Client: The target is a thioredoxin domain-containing protein from Neoptera: MLCSIRNCIPSVVRRISLFRQNNKRYEINNNSEFVNKVMNGTVPVIVNFHADWCDPCKILTPKLIELIEPMDKLDLAIVDVEENPELVHVFEVKAVPAVIAISNGLIVDKFIGLVNNEMIENLIQKLTNEGPIITESNDTKS

The starting binder is: SKEEIKEKIKEILKEIRKVFKELVKKYEDIMLAYLKLNERFFKIDDAKEFIEALKEFIDWVEKQDDEDAKEMKKLLEEILEIVENQ

Structure prediction before any mutation:
């Protein structure tokens, strides 16, 4: 019996695709999505509040995506302040960009305004209890 | 100590989160009260706003004829008693 290699390959590809979850970054469109994915989620979430008119947001949001999407233990939720005024009010987001970290339904940290790379990296470490994988400080194990 | 009090409140908030997950299936309006309570706990050094959020939440759950709402009220009142005895 000759099983075509192409017939066997689709099964393997499907299992690899199931292993790669694509829900690590999502946009929040209403309060219910925020509750279900962020407050009731199974992993910590970094929540990025932004707006189209916010020039610093255009640098921060892509950076957050770059850092967070490869991580299995951390999600990124993107909230447009124009589309989510009740979340803006509740979290007292008085300026953009803003970053709020939530773990097990609790706020762990909140940054309103300027957010630099060091703050983001420290926040990620705090949420995951894992230092950056790229730890130049590995040679300081003492 | 204040850190022991915060940790005690965190433990009750974990139970509140469990009850919230059931209540939000029935009452979407609970979402904002829950989110507000959580945000005000993060800045609990100003306990006045946290107490206000607790009382608003208690008032909301008292209006619901629901067993999960009764459990939520009990948990919120435990926190309120802890904070007000400061």

Consultant: Structures and outcomes alike are computed predictions here, not measurements from an assay.

Client: Can the binder mutation M31E be regarded as beneficial for engagement of the target?

Consultant: Yes, it is predicted to be beneficial. Met31, in the binder's second helix, rests against target Asn31, Ser32 and Val35. Glutamate keeps those contacts and adds a hydrogen bond to Ser32, which probably suits this partly polar patch. This candidate becomes the parent.

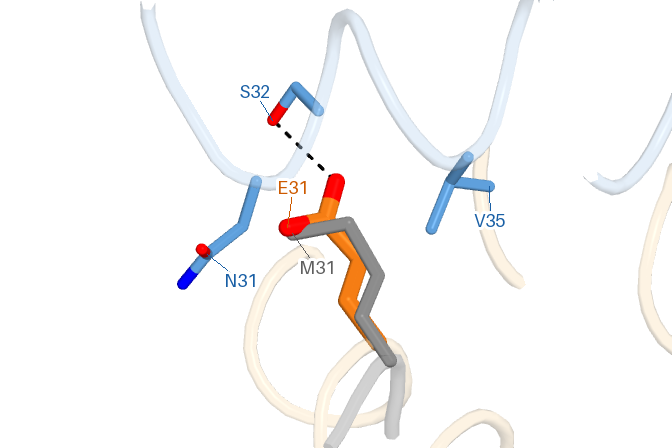
M31E beside target Asn31, Ser32 and Val35, with the old side chain gray, the new one orange and target residues blue. Throughout, dashed lines are the polar contacts of just the one model drawn; the description keeps to bonds found in a majority of the models.

Client: Does E31S weaken or strengthen binding?

Consultant: It weakens predicted binding. Serine only grazes target Val35 and loses the contacts with Asn31 and Ser32, including the hydrogen bond. It is polar but apparently too short, so the parent keeps Glu31.

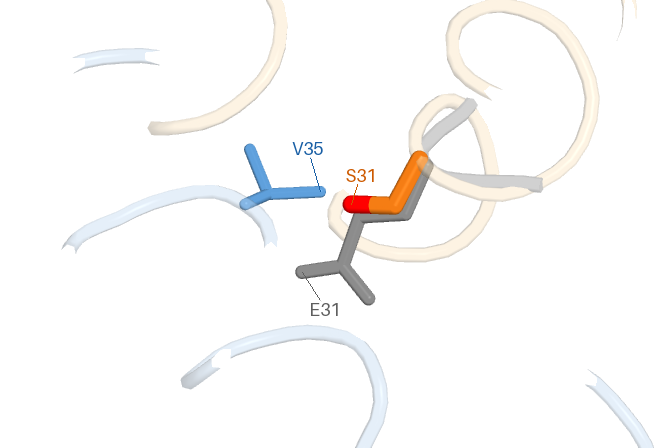
E31S near target Val35, with the old binder laid onto the new pose.

Client: Does E39I help or hurt?

Consultant: It hurts badly in the prediction. Glu39, in the binder's second helix, lies against target Phe91 and Ile107 and forms a salt bridge with Lys110. Isoleucine yields no reliable model of the complex. A branched side chain with no polar tip may fit poorly between target Glu92 and Lys110.

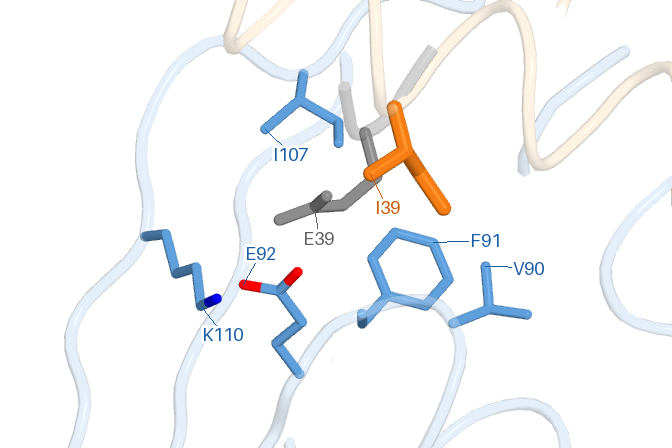
E39I among target Val90, Phe91, Glu92, Ile107 and Lys110.

Client: Does F42K cost us anything in binding?

Consultant: Yes, much of the predicted binding is lost. Phe42, late in the binder's second helix, covers a target strand at Ile107, Val108, Asp109 and Lys110. The lysine candidate cannot be placed with confidence, perhaps because it trades a broad ring for a positive charge near target Lys110.

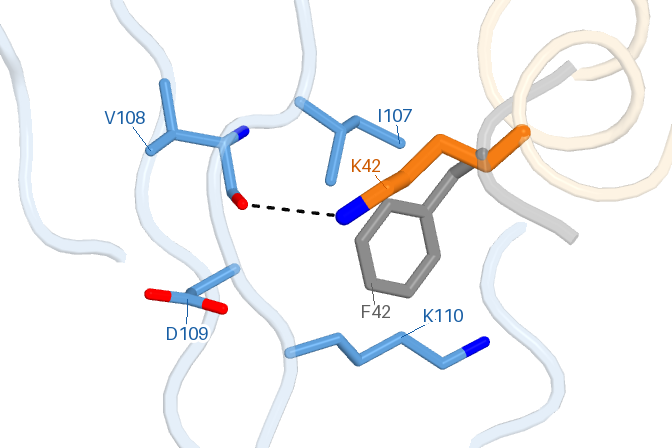
F42K beside target Ile107, Val108, Asp109 and Lys110.

Client: Can F42R be regarded as beneficial?

Consultant: No, it is predicted to be highly detrimental. Arginine still reaches target Ile107 and Lys110, but loses Val108 and Asp109 and probably repels Lys110. Elsewhere, binder Leu13, Arg17 and Leu35 lose touch with target Leu106, Gly105 and Phe91, respectively.

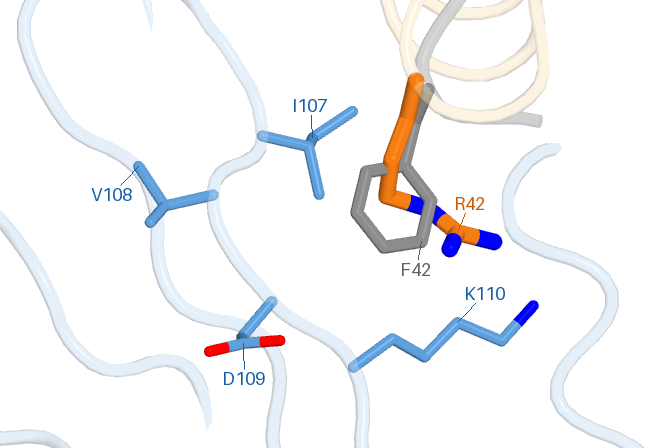
F42R beside the target residues from Ile107 to Lys110.

Client: Does L35W weaken or strengthen binding?

Consultant: It sharply weakens modelled binding. Leu35, in the binder's second helix, nestles among target Phe34, Val35, Met39 and Phe91. No dependable arrangement emerges with tryptophan, which is likely too bulky for that hydrophobic patch.

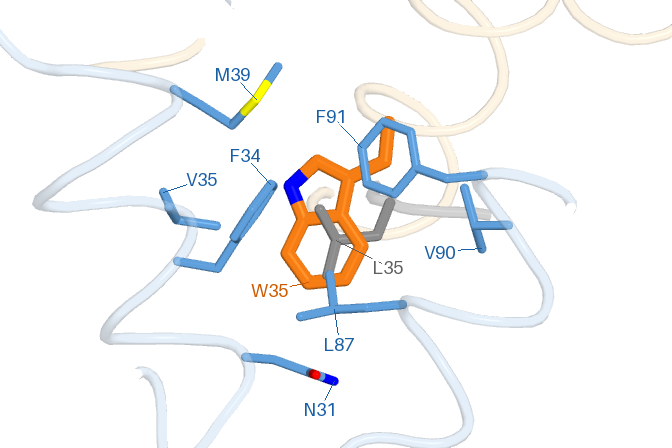
L35W with target residues including Phe34, Val35, Met39 and Phe91.

Client: Does K8R help or hurt?

Consultant: Neither, by the prediction. Position 8, in the binder's first helix, makes no lasting target contact with either side chain, and its charge is unchanged. The parent keeps Lys8.

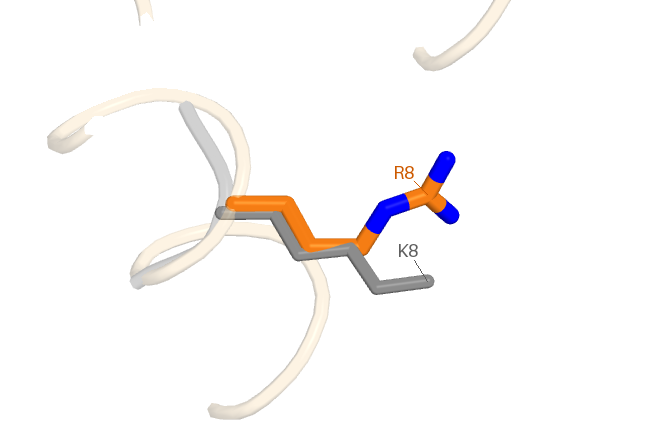
K8R, with no target residue close enough to be drawn.

Client: Does F42E cost us anything?

Consultant: Yes, a large loss of binding is expected. The ring that covered the target strand is gone, and the binder's placement becomes uncertain. A negative charge could in principle pair with target Lys110, but it seems no substitute for that packing.

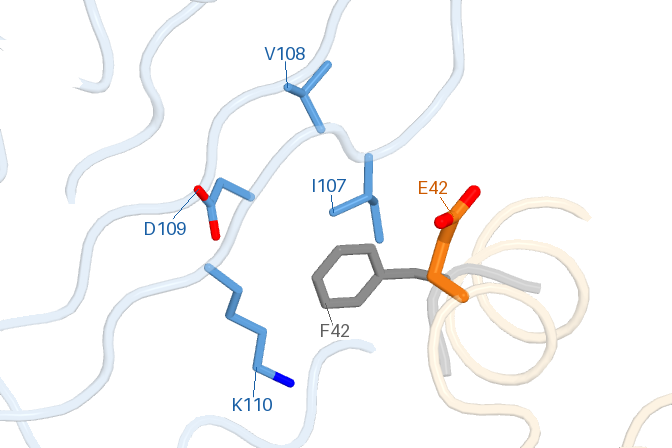
F42E beside target Ile107, Val108, Asp109 and Lys110.

Client: Can F42A be considered beneficial?

Consultant: No, it is computed to be very detrimental, with no trustworthy bound structure. Alanine removes the ring without adding charge, which suggests that losing coverage of the target strand is damaging in itself.

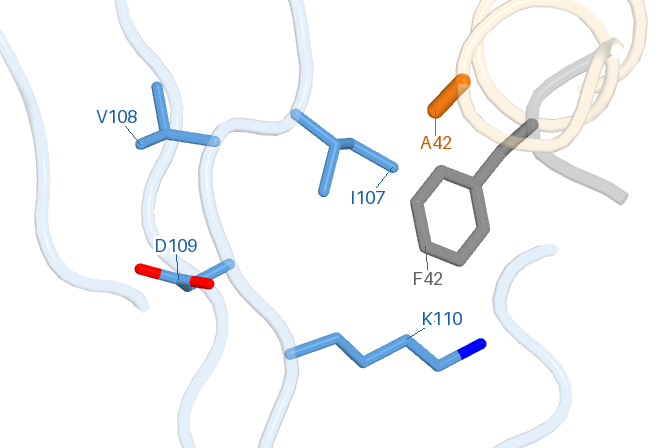
F42A beside the target residues from Ile107 to Lys110.

Client: Do K10M and F42I together weaken or strengthen binding?

Consultant: They greatly weaken predicted binding. In the parent, Lys10 in the first helix touches target Leu106, while Phe42 lies further along that strand. This candidate's position is too uncertain to read new contacts. The earlier results cast suspicion on F42I, but the two effects cannot be separated.

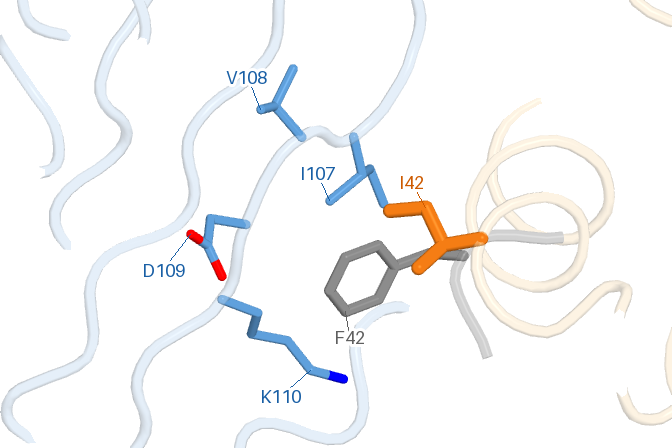
F42I beside target Ile107, Val108, Asp109 and Lys110.

Client: Does K14L with E39Q help or hurt?

Consultant: The pair is predicted to help. Binder Lys14, in the first helix, has no stable contact, whereas leucine brushes target Asn104 and Leu106. Binder Gln39 stays against target Phe91 and Ile107, giving up the salt bridge to Lys110 but also removing a negative charge near Glu92. Reduced repulsion or the light new contact could be responsible, since neither mutation appears alone. Both enter the parent.

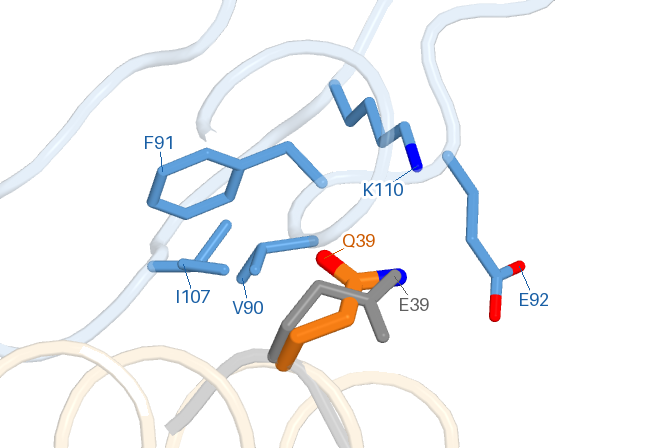
E39Q among target Val90, Phe91, Glu92, Ile107 and Lys110.

Client: Do F20S and N38R together cost us anything?

Consultant: Yes, predicted binding falls steeply. Binder Phe20, in the first helix, meets target Val35 and Asn40, and binder Asn38, in the second, meets target Met39. The candidate gives no convincing complex. Serine may leave a gap, or arginine may crowd the interface, but neither can be singled out.

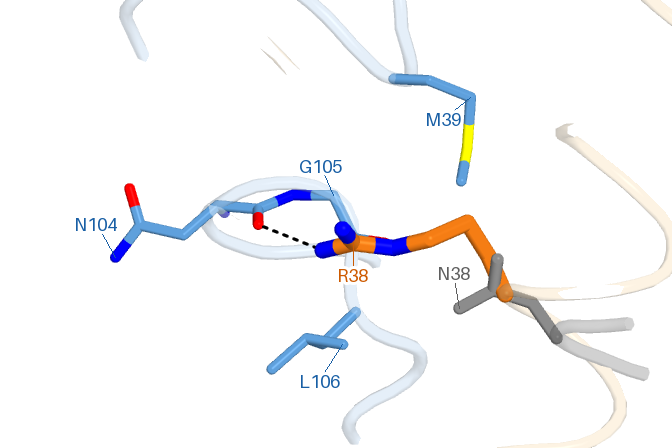
N38R near target Met39, Asn104, Gly105 and Leu106.

Client: Can F42L be regarded as beneficial?

Consultant: No, it is predicted to be strongly detrimental. Leucine retains contact with target Ile107 and Lys110 but loses Asp109, and binder Glu28 loses its hydrogen bond to target Ser32. Hydrophobicity alone seems insufficient without the ring's size and flat shape.

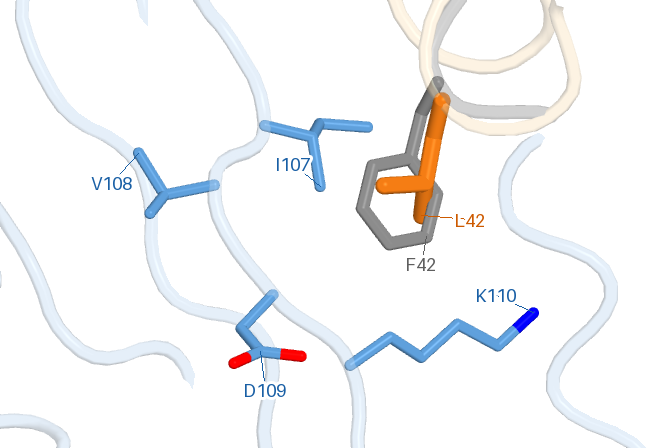
F42L beside the target residues from Ile107 to Lys110.

Client: Does K43N weaken or strengthen binding?

Consultant: It strengthens modelled binding. In the loop after the binder's second helix, Lys43 forms a salt bridge with target Glu92. Asparagine makes a hydrogen bond there instead, and binder Gln39 gains one to target Lys110. The shorter, neutral side chain may let these polar groups settle together better. Asn43 is carried forward.

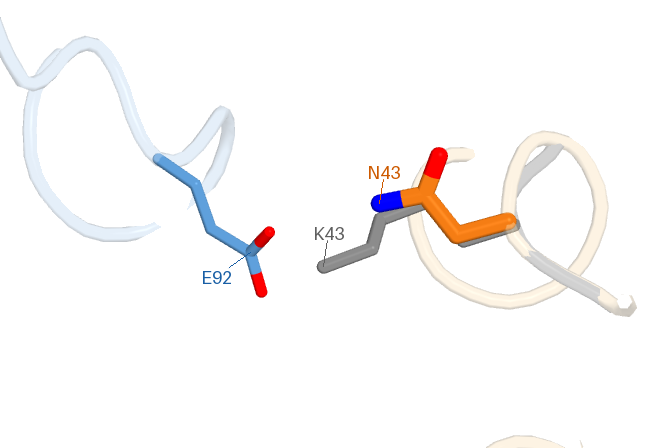
K43N beside target Glu92.

Client: Does Q39Y help or hurt?

Consultant: Neither; predicted binding is steady. Tyrosine preserves the contacts with target Phe91 and Ile107 and the hydrogen bond to Lys110, while also touching and hydrogen bonding to Glu92. The extra contacts bring no clear gain, so the parent keeps Gln39.

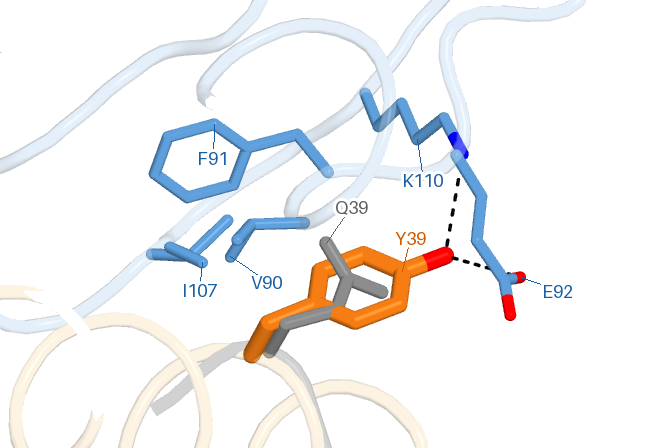
Q39Y among target Val90, Phe91, Glu92, Ile107 and Lys110.

Client: Does R17N cost us anything?

Consultant: Yes, the predicted loss is large. From the binder's first helix, Arg17 hydrogen bonds to the backbone of target Met39 and Gly41 and leans on Asn40 and Asn104. Asparagine manages only a hydrogen bond to Asn40, presumably lacking the reach to anchor that backbone.

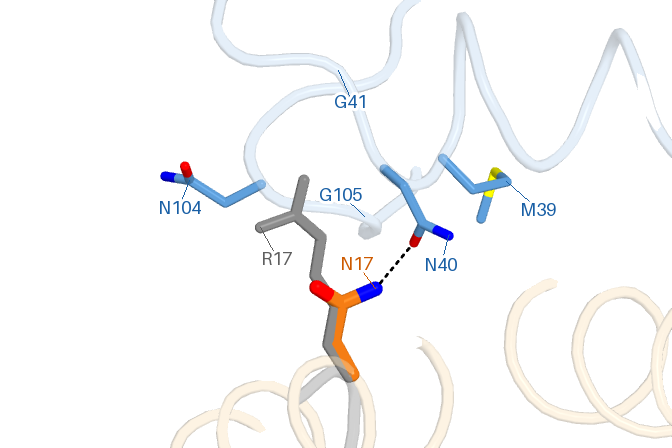
R17N near target Met39, Asn40, Gly41, Asn104 and Gly105.

Client: Can E28I be considered beneficial?

Consultant: No, it is computed to be highly detrimental. Glu28, in the binder's second helix, hydrogen bonds to target Ser32, whereas isoleucine simply rests against Asn31 and Ser32. Other contacts shift too: binder Arg17 loses its bond to the backbone of target Gly41, and binder Asn38 picks up target Leu106 and Ile107. A hydrophobic group at this polar edge may nudge the binder into a poorer fit.

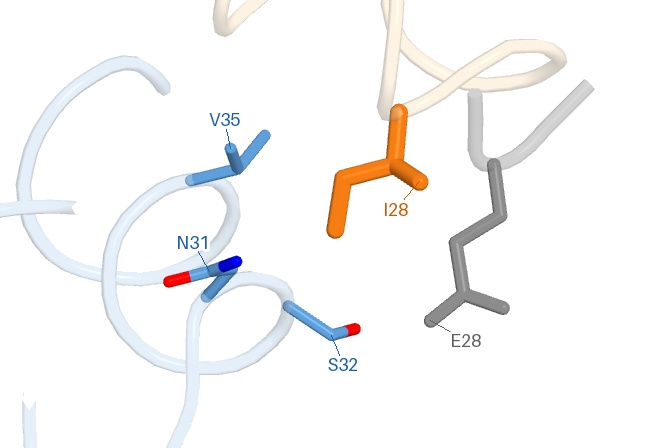
E28I near target Asn31, Ser32 and Val35.

Client: Does E28D weaken or strengthen binding?

Consultant: Neither; it is steady in the prediction. The shorter aspartate loses the hydrogen bond to target Ser32 and makes no consistent contact. That bond therefore looks dispensable, and isoleucine's problem more likely lies in its shape, hydrophobicity or missing charge. The parent keeps Glu28.

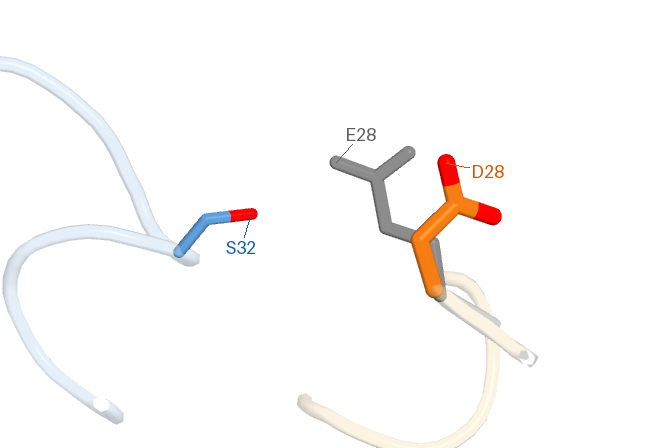
E28D near target Ser32.

Client: Which candidate is best overall?

Consultant: The one carrying K14L, M31E, E39Q and K43N, which is predicted to be far better than the start and has a confidently modelled interface: SKEEIKEKIKEILLEIRKVFKELVKKYEDIELAYLKLNQRFFNIDDAKEFIEALKEFIDWVEKQDDEDAKEMKKLLEEILEIVENQ

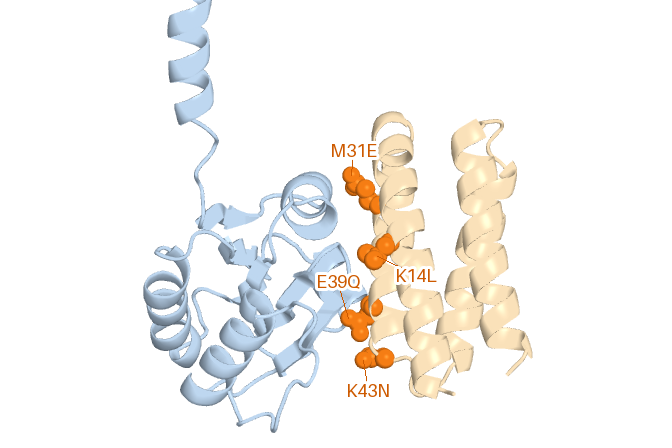
The final complex, with the target pale blue, the binder pale orange and the side chains that differ from the start as orange spheres.

Client: What does this target want from a binder?

Consultant: The predictions favor keeping binder Phe42 against the target strand from Ile107 to Lys110, binder Leu35 in the hydrophobic patch around target Met39 and Phe91, and binder Arg17 within reach of the target backbone. Binder Phe20 and Asn38 also seem worth keeping, though the evidence covers them only as a pair.

Around these anchors, they favor polar binder side chains: glutamate at 31 to reach target Ser32, asparagine at 43 beside target Glu92, and either acidic residue at 28. At 39, glutamine or tyrosine offers packing with a neutral hydrogen-bonding tip, both in the company of binder Leu14.

They argue against charged, small or aliphatic replacements at binder position 42, tryptophan's bulk at 35, short side chains at 17 or 31, and isoleucine at 28 or 39.